The surface that the binder covers is a largely helical patch of a phage head morphogenesis domain-containing protein from Lysinibacillus. Aromatic and aliphatic side chains lie there among charged ones, many of them lysines, and nearby loops complete the site. The binder is a 65-residue minibinder with three helices and an acidic loop between the first and second.

The target has the sequence MEEQASKTAWLTKVWMSSLDTRVRKSHRKLDGQKADKDGYFHYGKWKSKAPRLWDVASMDIQCRCHTIYMVNGKLPEYRRGIDYMDDTYQKKLAARIDAYMSDLGLTYKQAFNKAYKEVKPPSVTIPFISYEEWRNQFSGKG

The starting binder has the sequence QRSEREIERELEDLFEDFMREWEAEDDDDDDEDDDEAMIIAFMAFLEKNRERYPEVYELIMRMFA

Predicted starting complex, target first:
């Protein structure tokens, strides 16, 4: 109340990568970057005010990243991430892989790559962690 | 009751079987930036073999709990 009346709300634009395994490496590193005072994100010599506005094909094509705003320096307590460890998802994925190996004669890797694009994993709400932290849990560092 | 070392050996055997299947792929497949996809593929491989290696399955699931 009194404290809020004495402070102007400050909005800081922050890069948010999708928490999925297909985000390109450059954008994984952008996760959590605060825009500068002119509203730009930076990657090497390139800058952009938003996802898909780099004017560099390797940065823009099929980008699924987004922005959020910090209010007075605070991030949200939660974000959405894809749950690849969901039991139902894993069972569906395994079954689809088996079907492709059996019915189409595909190798395991070929069948996985096809099934992985088709079987949709669920999203879940998780405590706010960086993309890198989310990936590290995934690689068994947990 | 099986020892943790025995279960870890079975995990290694299962992973070697997976890698044999995974690396048998011809080079015409583009595997750009797929380390996490490989982990997901291993988890599906583990699900396929759950009945054969139930303690390995349980060990891995505890790591992700």
């Amino acid at each position: 109340m009194e404290e809020q009346a004495s402070k102007t709300a400050w909005l800081t634009k922050v890069w948010m990568s999708s928490l999925d395994t297909r985000v390109r490496k450059s954008h994984r590193k952008l996760d959590g970057q605060k825009a500068d005072k002119d509203g730009y994100f930076h990657y090497g010599k390139w800058k952009s005010k938003a996802p898909r506005l780099w004017d560099v094909a390797s940065m823009d094509i099929q980008c699924r990243c987004h922005t959020i705003y910090m209010v007075n320096g605070k991030l949200p307590e939660y974000r959405r991430g894809i749950d690849y460890m969901d039991d139902t998802y894993q069972k569906k994925l395994a079954a689809r892989i088996d079907a492709y190996m059996s019915d189409l004669g595909l190798t395991y890797k070929q069948a996985f790559n096809k099934a992985y694009k088709e079987v949709k994993p669920p999203s879940v709400t998780i405590p706010f962690i960086s993309y890198e932290e989310w990936r590290n849990q995934f690689s068994g560092k947990g | 009751q099986r020892s943790e070392r025995e279960i870890e050996r079975e995990l290694e055997d299962l992973f070697e079987d997976f890698m044999r299947e995974w690396e048998a792929e011809d080079d015409d497949d583009d595997d750009e930036d797929d380390d996490e996809a490989m982990i997901i593929a291993f988890m599906a491989f583990l699900e396929k073999n759950r009945e054969r290696y139930p303690e390995v399955y349980e060990l891995i699931m505890r790591m992700f709990a």

All structures described here are computed rather than measured, as is every verdict on whether binding rises, falls or holds. Each step makes one or more substitutions in the template, the best design up to that point.

In the first step, F18Y with D29A yields a binder predicted to grip the target far less firmly than the template. In the starting design, Phe18 of the first helix rests against the target's Tyr108, while Asp29 in the loop only grazes the target's Lys109 and Asn113. The variant cannot be placed on the target reliably. A new hydroxyl may be poorly accommodated beside Tyr108, but its effect cannot be separated from the loss of the loop charge.

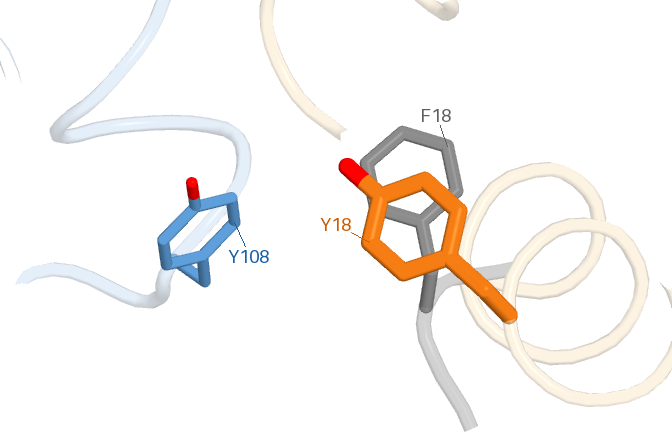
F18Y is shown beside the target's Tyr108, with the old side chain in gray, the new one in orange and the target in blue. These views use one predicted model apiece and draw its polar contacts as dashes; the text counts only contacts that most of the models share.

The next step pairs M43H with F64D, and predicted binding is much looser than the template's. Met43 in the second helix and Phe64 in the third both lie against the target's Met85, and with both replaced no dependable complex emerges. Polar or charged groups are plausibly poor partners for that nonpolar side chain, although either substitution could be responsible.

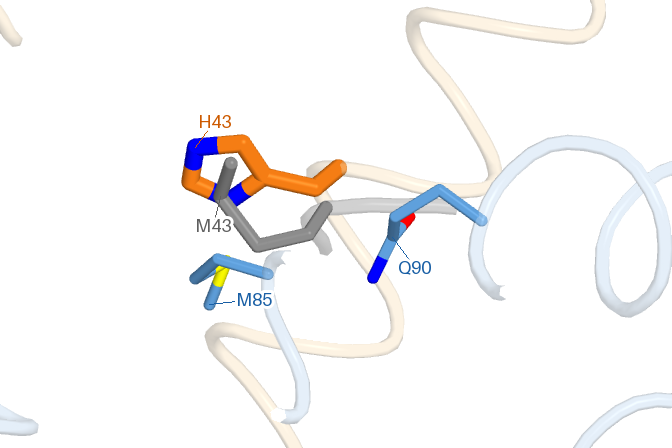
M43H is shown with the target's Met85 and Gln90.

With M61R in place, the binder is predicted to outbind the template. Met61, in the third helix, has no lasting contact with the target, whereas the arginine donates a hydrogen bond to the backbone of the target's Met85. Its long reach and polar tip seem to bring an idle position into the interface. M61R is carried forward.

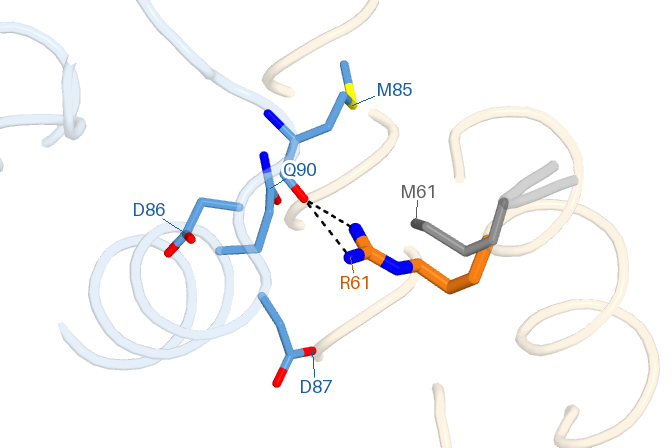
M61R is shown with the target's Met85, Asp86, Asp87 and Gln90.

Against this new template, E47R is expected to lose on binding. Glu47, in the second helix, touches the target's Lys91 and Ala94 and sits near the like charge of Asp87. Arginine turns that repulsion into a salt bridge and exchanges Ala94 for Gln90, while the binder's Glu21 leaves the target's Tyr108. Placing a positive charge against Lys91 may offset the new bridge, but the contacts do not clearly explain the loss.

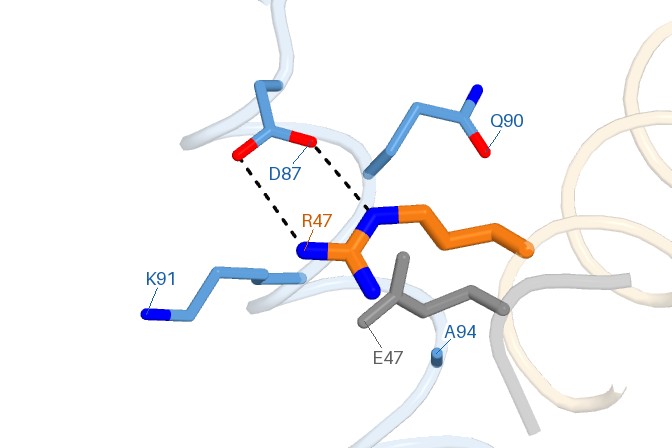
E47R is shown with the target's Asp87, Gln90, Lys91 and Ala94.

Next to the template, the E36I variant is predicted to bind better. Glu36, early in the second helix, lies against the target's Thr21, Arg135 and Phe138 and forms a salt bridge with Arg135. Isoleucine gives up the bridge but keeps these neighbors, which suggests that the spot suits a branched hydrocarbon better than a carboxylate that must shed water. The binder's Trp22, Glu25 and Asp27 also gain contacts with the target's Lys109. E36I joins the template.

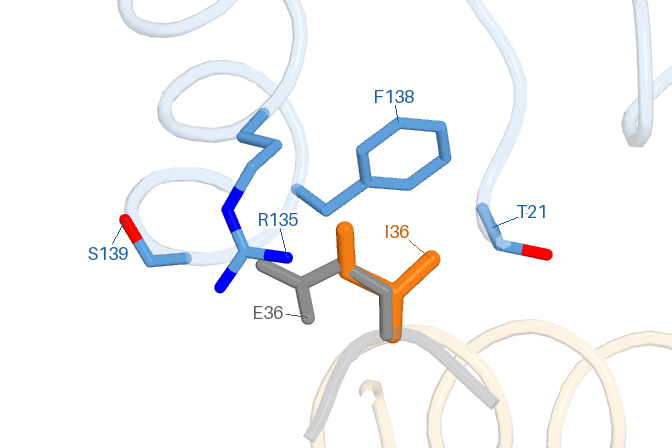
E36I is shown with the target's Thr21, Arg135, Phe138 and Ser139.

Combining I39Y with R61Y yields a binder whose computed grip is far weaker than the template's. Ile39, in the second helix, touches the target's Phe138, and tyrosine there reaches Met85 as well. Tyr61, however, loses the arginine's hydrogen bond to the Met85 backbone and its contact with the target's Asp87. The binder's Trp22 and Glu25 also lose backbone hydrogen bonds with the target's Lys109. Removing the arginine may undo an earlier gain, but the added bulk at position 39 could also contribute.

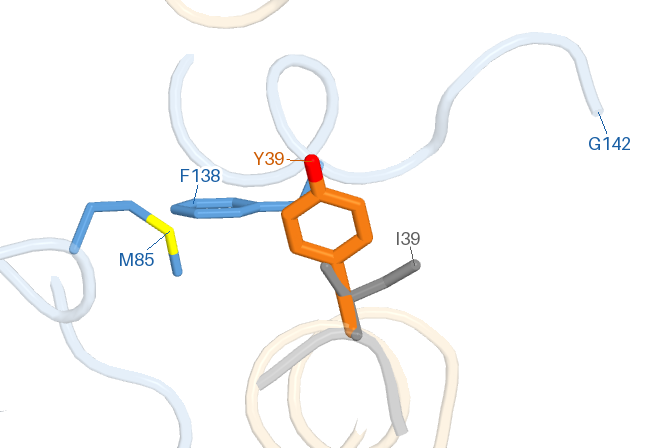
I39Y is shown with the target's Met85, Phe138 and Gly142.

For A41G, predicted binding is much the same as the template's. Ala41, in the second helix, makes a backbone hydrogen bond to the target's Tyr108 and touches Phe112. Glycine keeps the bond, which needs no side chain, and loses the contact with Phe112. The methyl group therefore seems to add little, and the template is unchanged.

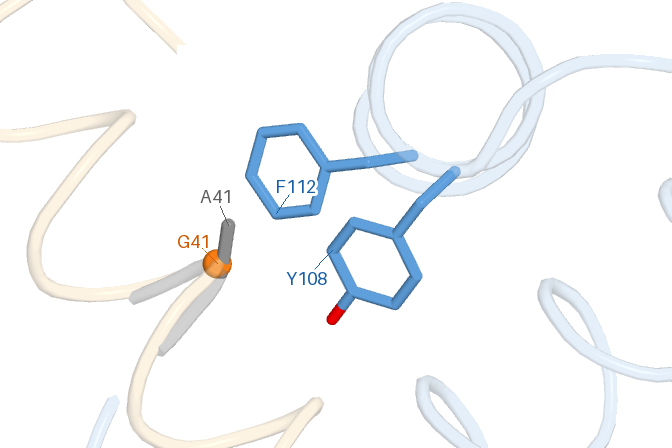
A41G is shown with the target's Tyr108 and Phe112.

With M63R in place, the modelled binder appears to match the template. Met63, near the end of the third helix, lies along the target's Lys141 and makes a backbone hydrogen bond with it. Arginine only brushes that lysine, as might be expected of like charges, yet there is no evident cost. Methionine is retained.

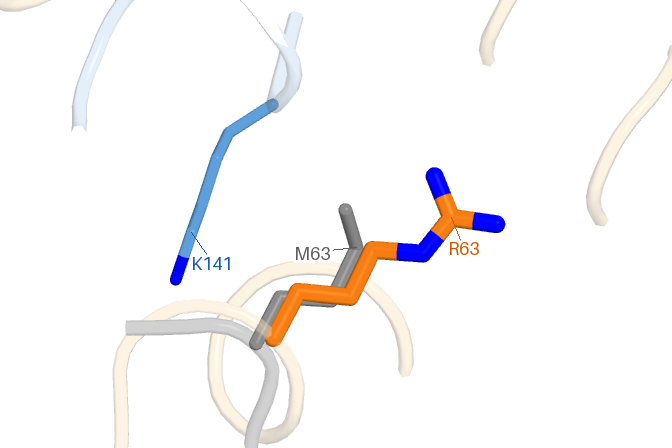
M63R is shown with the target's Lys141.

Against the template, M63Q loses on predicted binding. Glutamine keeps no regular contact with the target, so the link to Lys141 disappears. Farther away, the binder's Trp22 and Glu25 lose their backbone hydrogen bonds with the target's Lys109, and Glu25 withdraws from Thr107. Since arginine gives up most of the local contact without penalty, these distant changes may account for the difference.

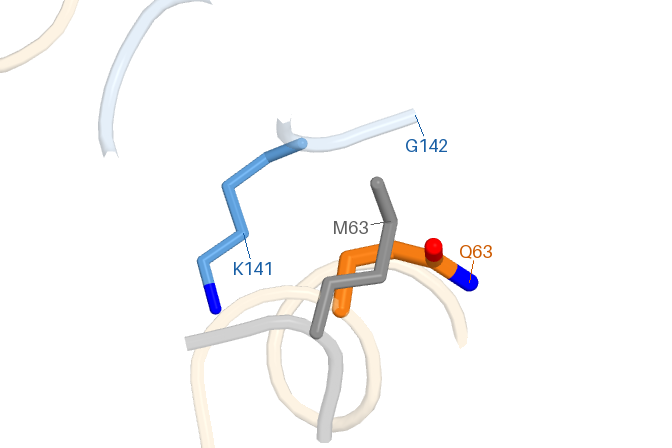
M63Q is shown with the target's Lys141 and Gly142.

Next to the template, the R50W variant is computed to bind about equally well. Arg50, late in the second helix, sits near the like charge of the target's Lys91. Tryptophan removes this repulsion but finds no partner. Elsewhere the binder's Ala44 gains contact with the target's Ala94, while its Asp27 loses a salt bridge to Lys109 and its Arg61 loses the bond to Met85. Gains and losses may cancel, and the substitution is not kept.

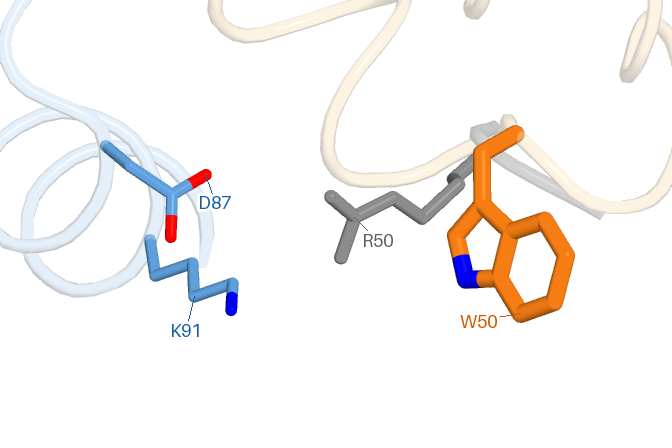
R50W is shown with the target's Asp87 and Lys91.

R50Q yields a binder expected to grip the target about as firmly as the template does. Glutamine also stays clear of the target, and the binder's Glu47 now forms a salt bridge with the target's Lys91. That two such different replacements leave the outcome unchanged suggests that position 50 is peripheral. Arginine remains in the template.

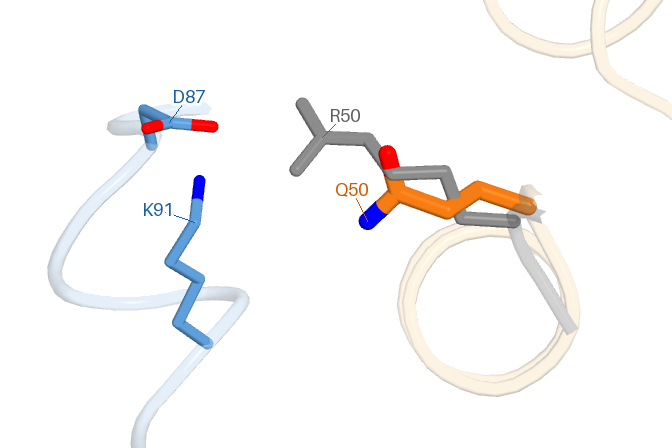
R50Q is shown with the target's Asp87 and Lys91.

For E47M, computed binding is hard to distinguish from the template's. Methionine keeps the glutamate's contacts with the target's Lys91 and Ala94, adds Gln90 and removes the negative charge beside Asp87. The salt bridge from the binder's Asp27 to the target's Lys109 is lost. Relieving the repulsion at position 47 is apparently not enough for a net gain, and the template stands.

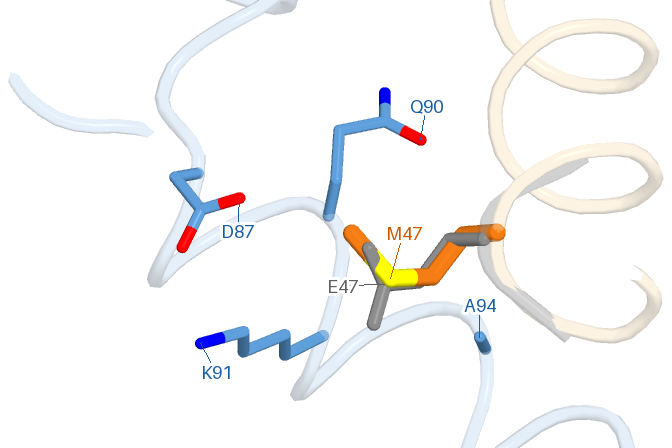
E47M is shown with the target's Asp87, Gln90, Lys91 and Ala94.

With F18W in place, the binder is predicted to match the template. The larger ring rests on the target's Tyr108 as phenylalanine does and gains no further partner, while the binder's Asp27 again loses its salt bridge. The position seems to have room for a bigger aromatic group without rewarding it, and Phe18 stays.

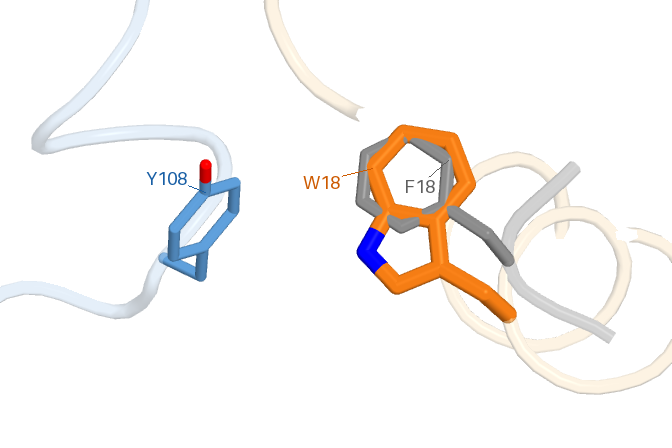
F18W is shown with the target's Tyr108.

Against the template, W22M together with F64Y is expected to tie on binding. In the first helix, methionine preserves the tryptophan's contacts with the target's Tyr108 and Lys109, including the backbone hydrogen bond, but no longer reaches Phe112. The binder's Tyr64 stays against the target's Met85 and trades Lys141 for Phe138, forming a hydrogen bond with its backbone. Both replacements keep substantial nonpolar surface, which may explain the tolerance. Neither is adopted.

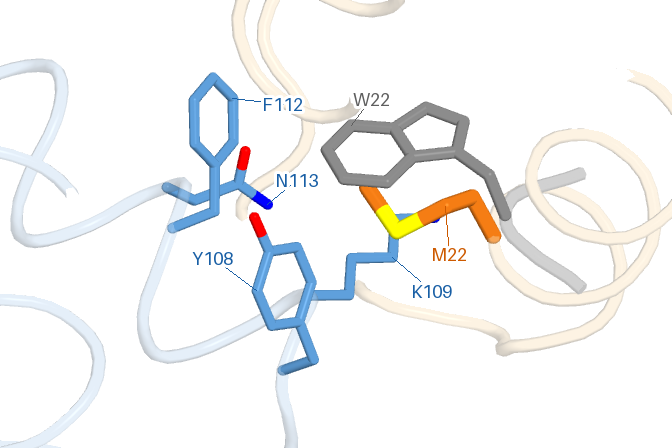
W22M is shown with the target's Tyr108, Lys109, Phe112 and Asn113.

Next to the template, the variant carrying W22Q and I40M is predicted to bind far worse. The binder's Trp22 and Ile40 both touch the target's Phe112, and Ile40, in the second helix, also meets Tyr84 and Tyr116. No trustworthy bound arrangement is found for the variant. A polar amide may cover this aromatic surface poorly, or a flexible methionine may fit less well than the branched isoleucine, and this step cannot distinguish the two.

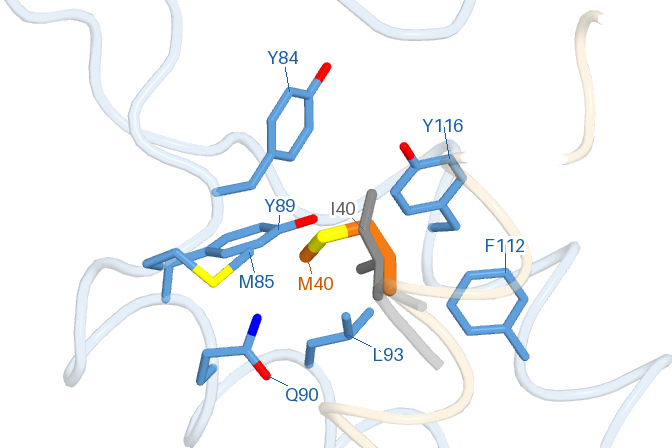
I40M is shown among target residues including Tyr84, Met85, Phe112 and Tyr116.

E47R combined with K48M yields a binder predicted to grip the target more firmly than the template. Arg47 again forms a salt bridge with the target's Asp87 and touches Gln90 and Lys91. Next door, Met48 gives up the lysine's salt bridge to the target's Asp98, but still touches Asp98 and Tyr108 and adds the nonpolar Ala94 and Ile97. The binder's Met43 also reaches Gln90. Since E47R alone is unfavorable on an earlier template, the gain may come from the new hydrophobic contacts or from the two residues acting together, as K48M is not tested alone. Both enter the template.

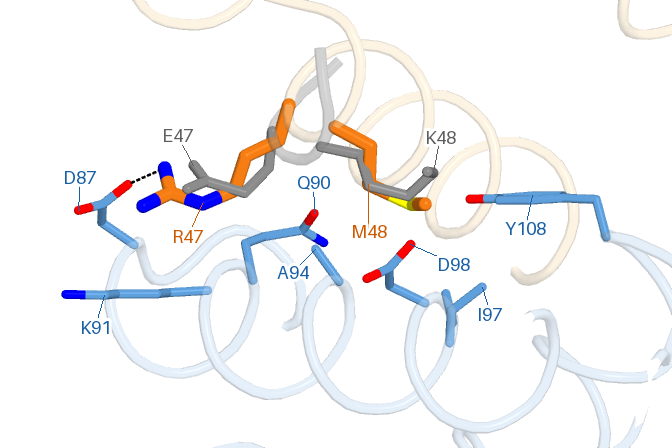
K48M and E47R are shown with target residues including Asp87, Lys91, Ala94, Ile97, Asp98 and Tyr108.

For E12R, predicted binding is essentially that of the template. Position 12 lies in the first helix, and neither glutamate nor arginine maintains contact with the target. The charge reversal is presumably too remote from the interface to matter, and it is not kept.

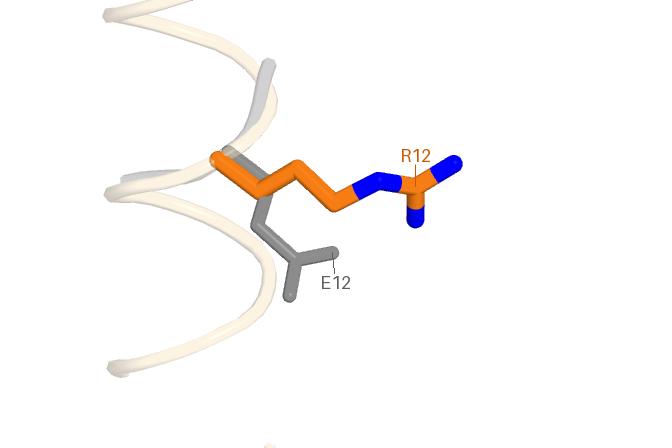
E12R is shown with no target residue close enough to be drawn.

With D31P in place, the binder is expected to underperform the template. Asp31, in the loop, has no persistent partner, whereas proline touches the target's Tyr116. Other contacts appear too, including a hydrogen bond from the binder's Asp30 to the target's Asn113, but Arg61 loses its bond to the target's Met85. Proline may constrain the loop unfavorably, though the contacts alone do not account for the result.

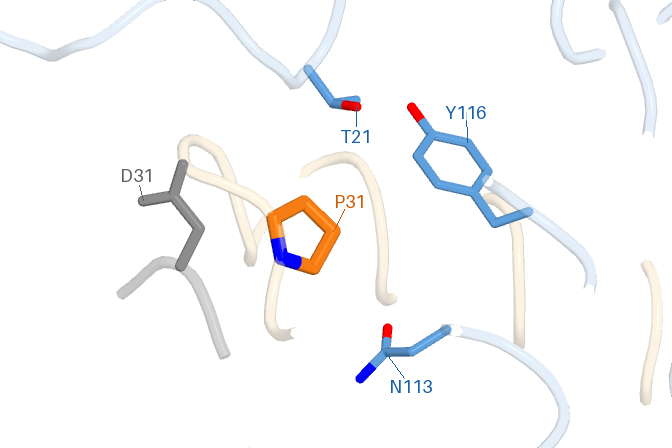
D31P is shown with the target's Thr21, Asn113 and Tyr116, with the old binder laid onto the new pose.

Against the template, I40K loses heavily on predicted binding. Ile40 sits among the rings of the target's Tyr84, Phe112 and Tyr116, and with lysine there the binder has no reliable placement. The likely reason is the cost of burying a charged amine in a site suited to a compact hydrocarbon. Isoleucine is retained.

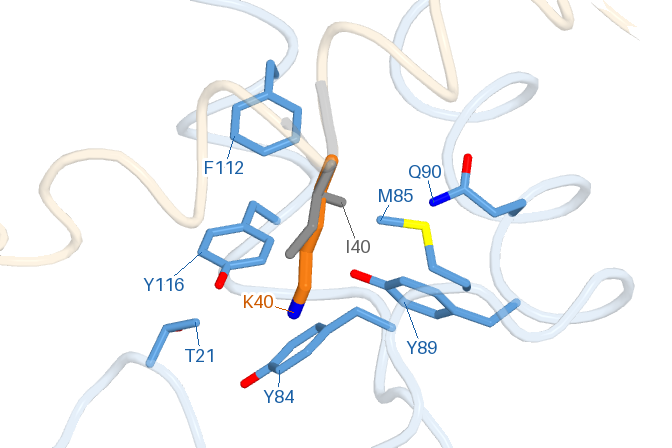
I40K is shown on the earlier design's pose, among target residues including Tyr84, Phe112 and Tyr116.

The best design overall carries E36I, E47R, K48M and M61R. Its interface is modelled with confidence, and it is predicted to bind far better than the starting binder.

Its sequence is QRSEREIERELEDLFEDFMREWEAEDDDDDDEDDDIAMIIAFMAFLRMNRERYPEVYELIRRMFA

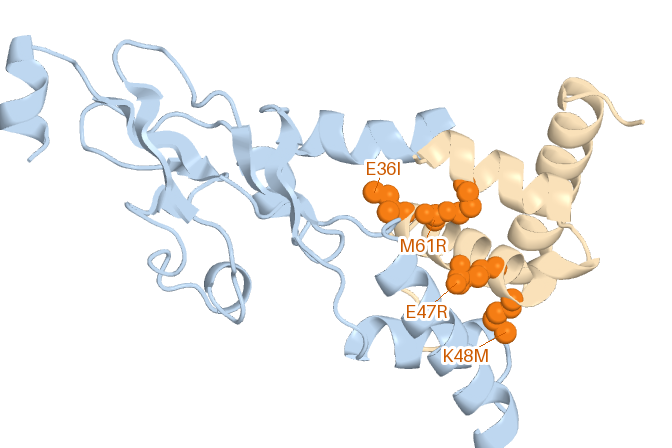
The final complex is shown with the target in pale blue, the binder in pale orange and the side chains that differ from the start as orange spheres.

The predictions favor a binder whose second helix presents a nonpolar face to this target. That face has isoleucine at position 36 against the target's Thr21, Arg135 and Phe138, and isoleucine at position 40 among Tyr84, Phe112 and Tyr116. It continues with methionine at position 48 over the target's Ala94, Ile97 and Tyr108, in company with an arginine at position 47 that pairs with Asp87. On the flanks, the favored designs keep large, mostly nonpolar side chains at binder positions 18 and 22 beside the target's Tyr108, and at positions 43 and 64 beside its Met85. An arginine at position 61 reaches the Met85 backbone. Positions 12 and 50 appear permissive, and position 41 accepts glycine as well as alanine.

The predictions disfavor lysine at position 40, proline at position 31, glutamine at position 63 and arginine at position 47 without K48M. They also disfavor the tyrosine pair at positions 39 and 61 and, on the evidence of paired substitutions only, suggest caution in making the nonpolar flanks more polar. Salt bridges are a poor guide on this surface, since two of the predicted improvements replace a bridging residue with a hydrophobic one.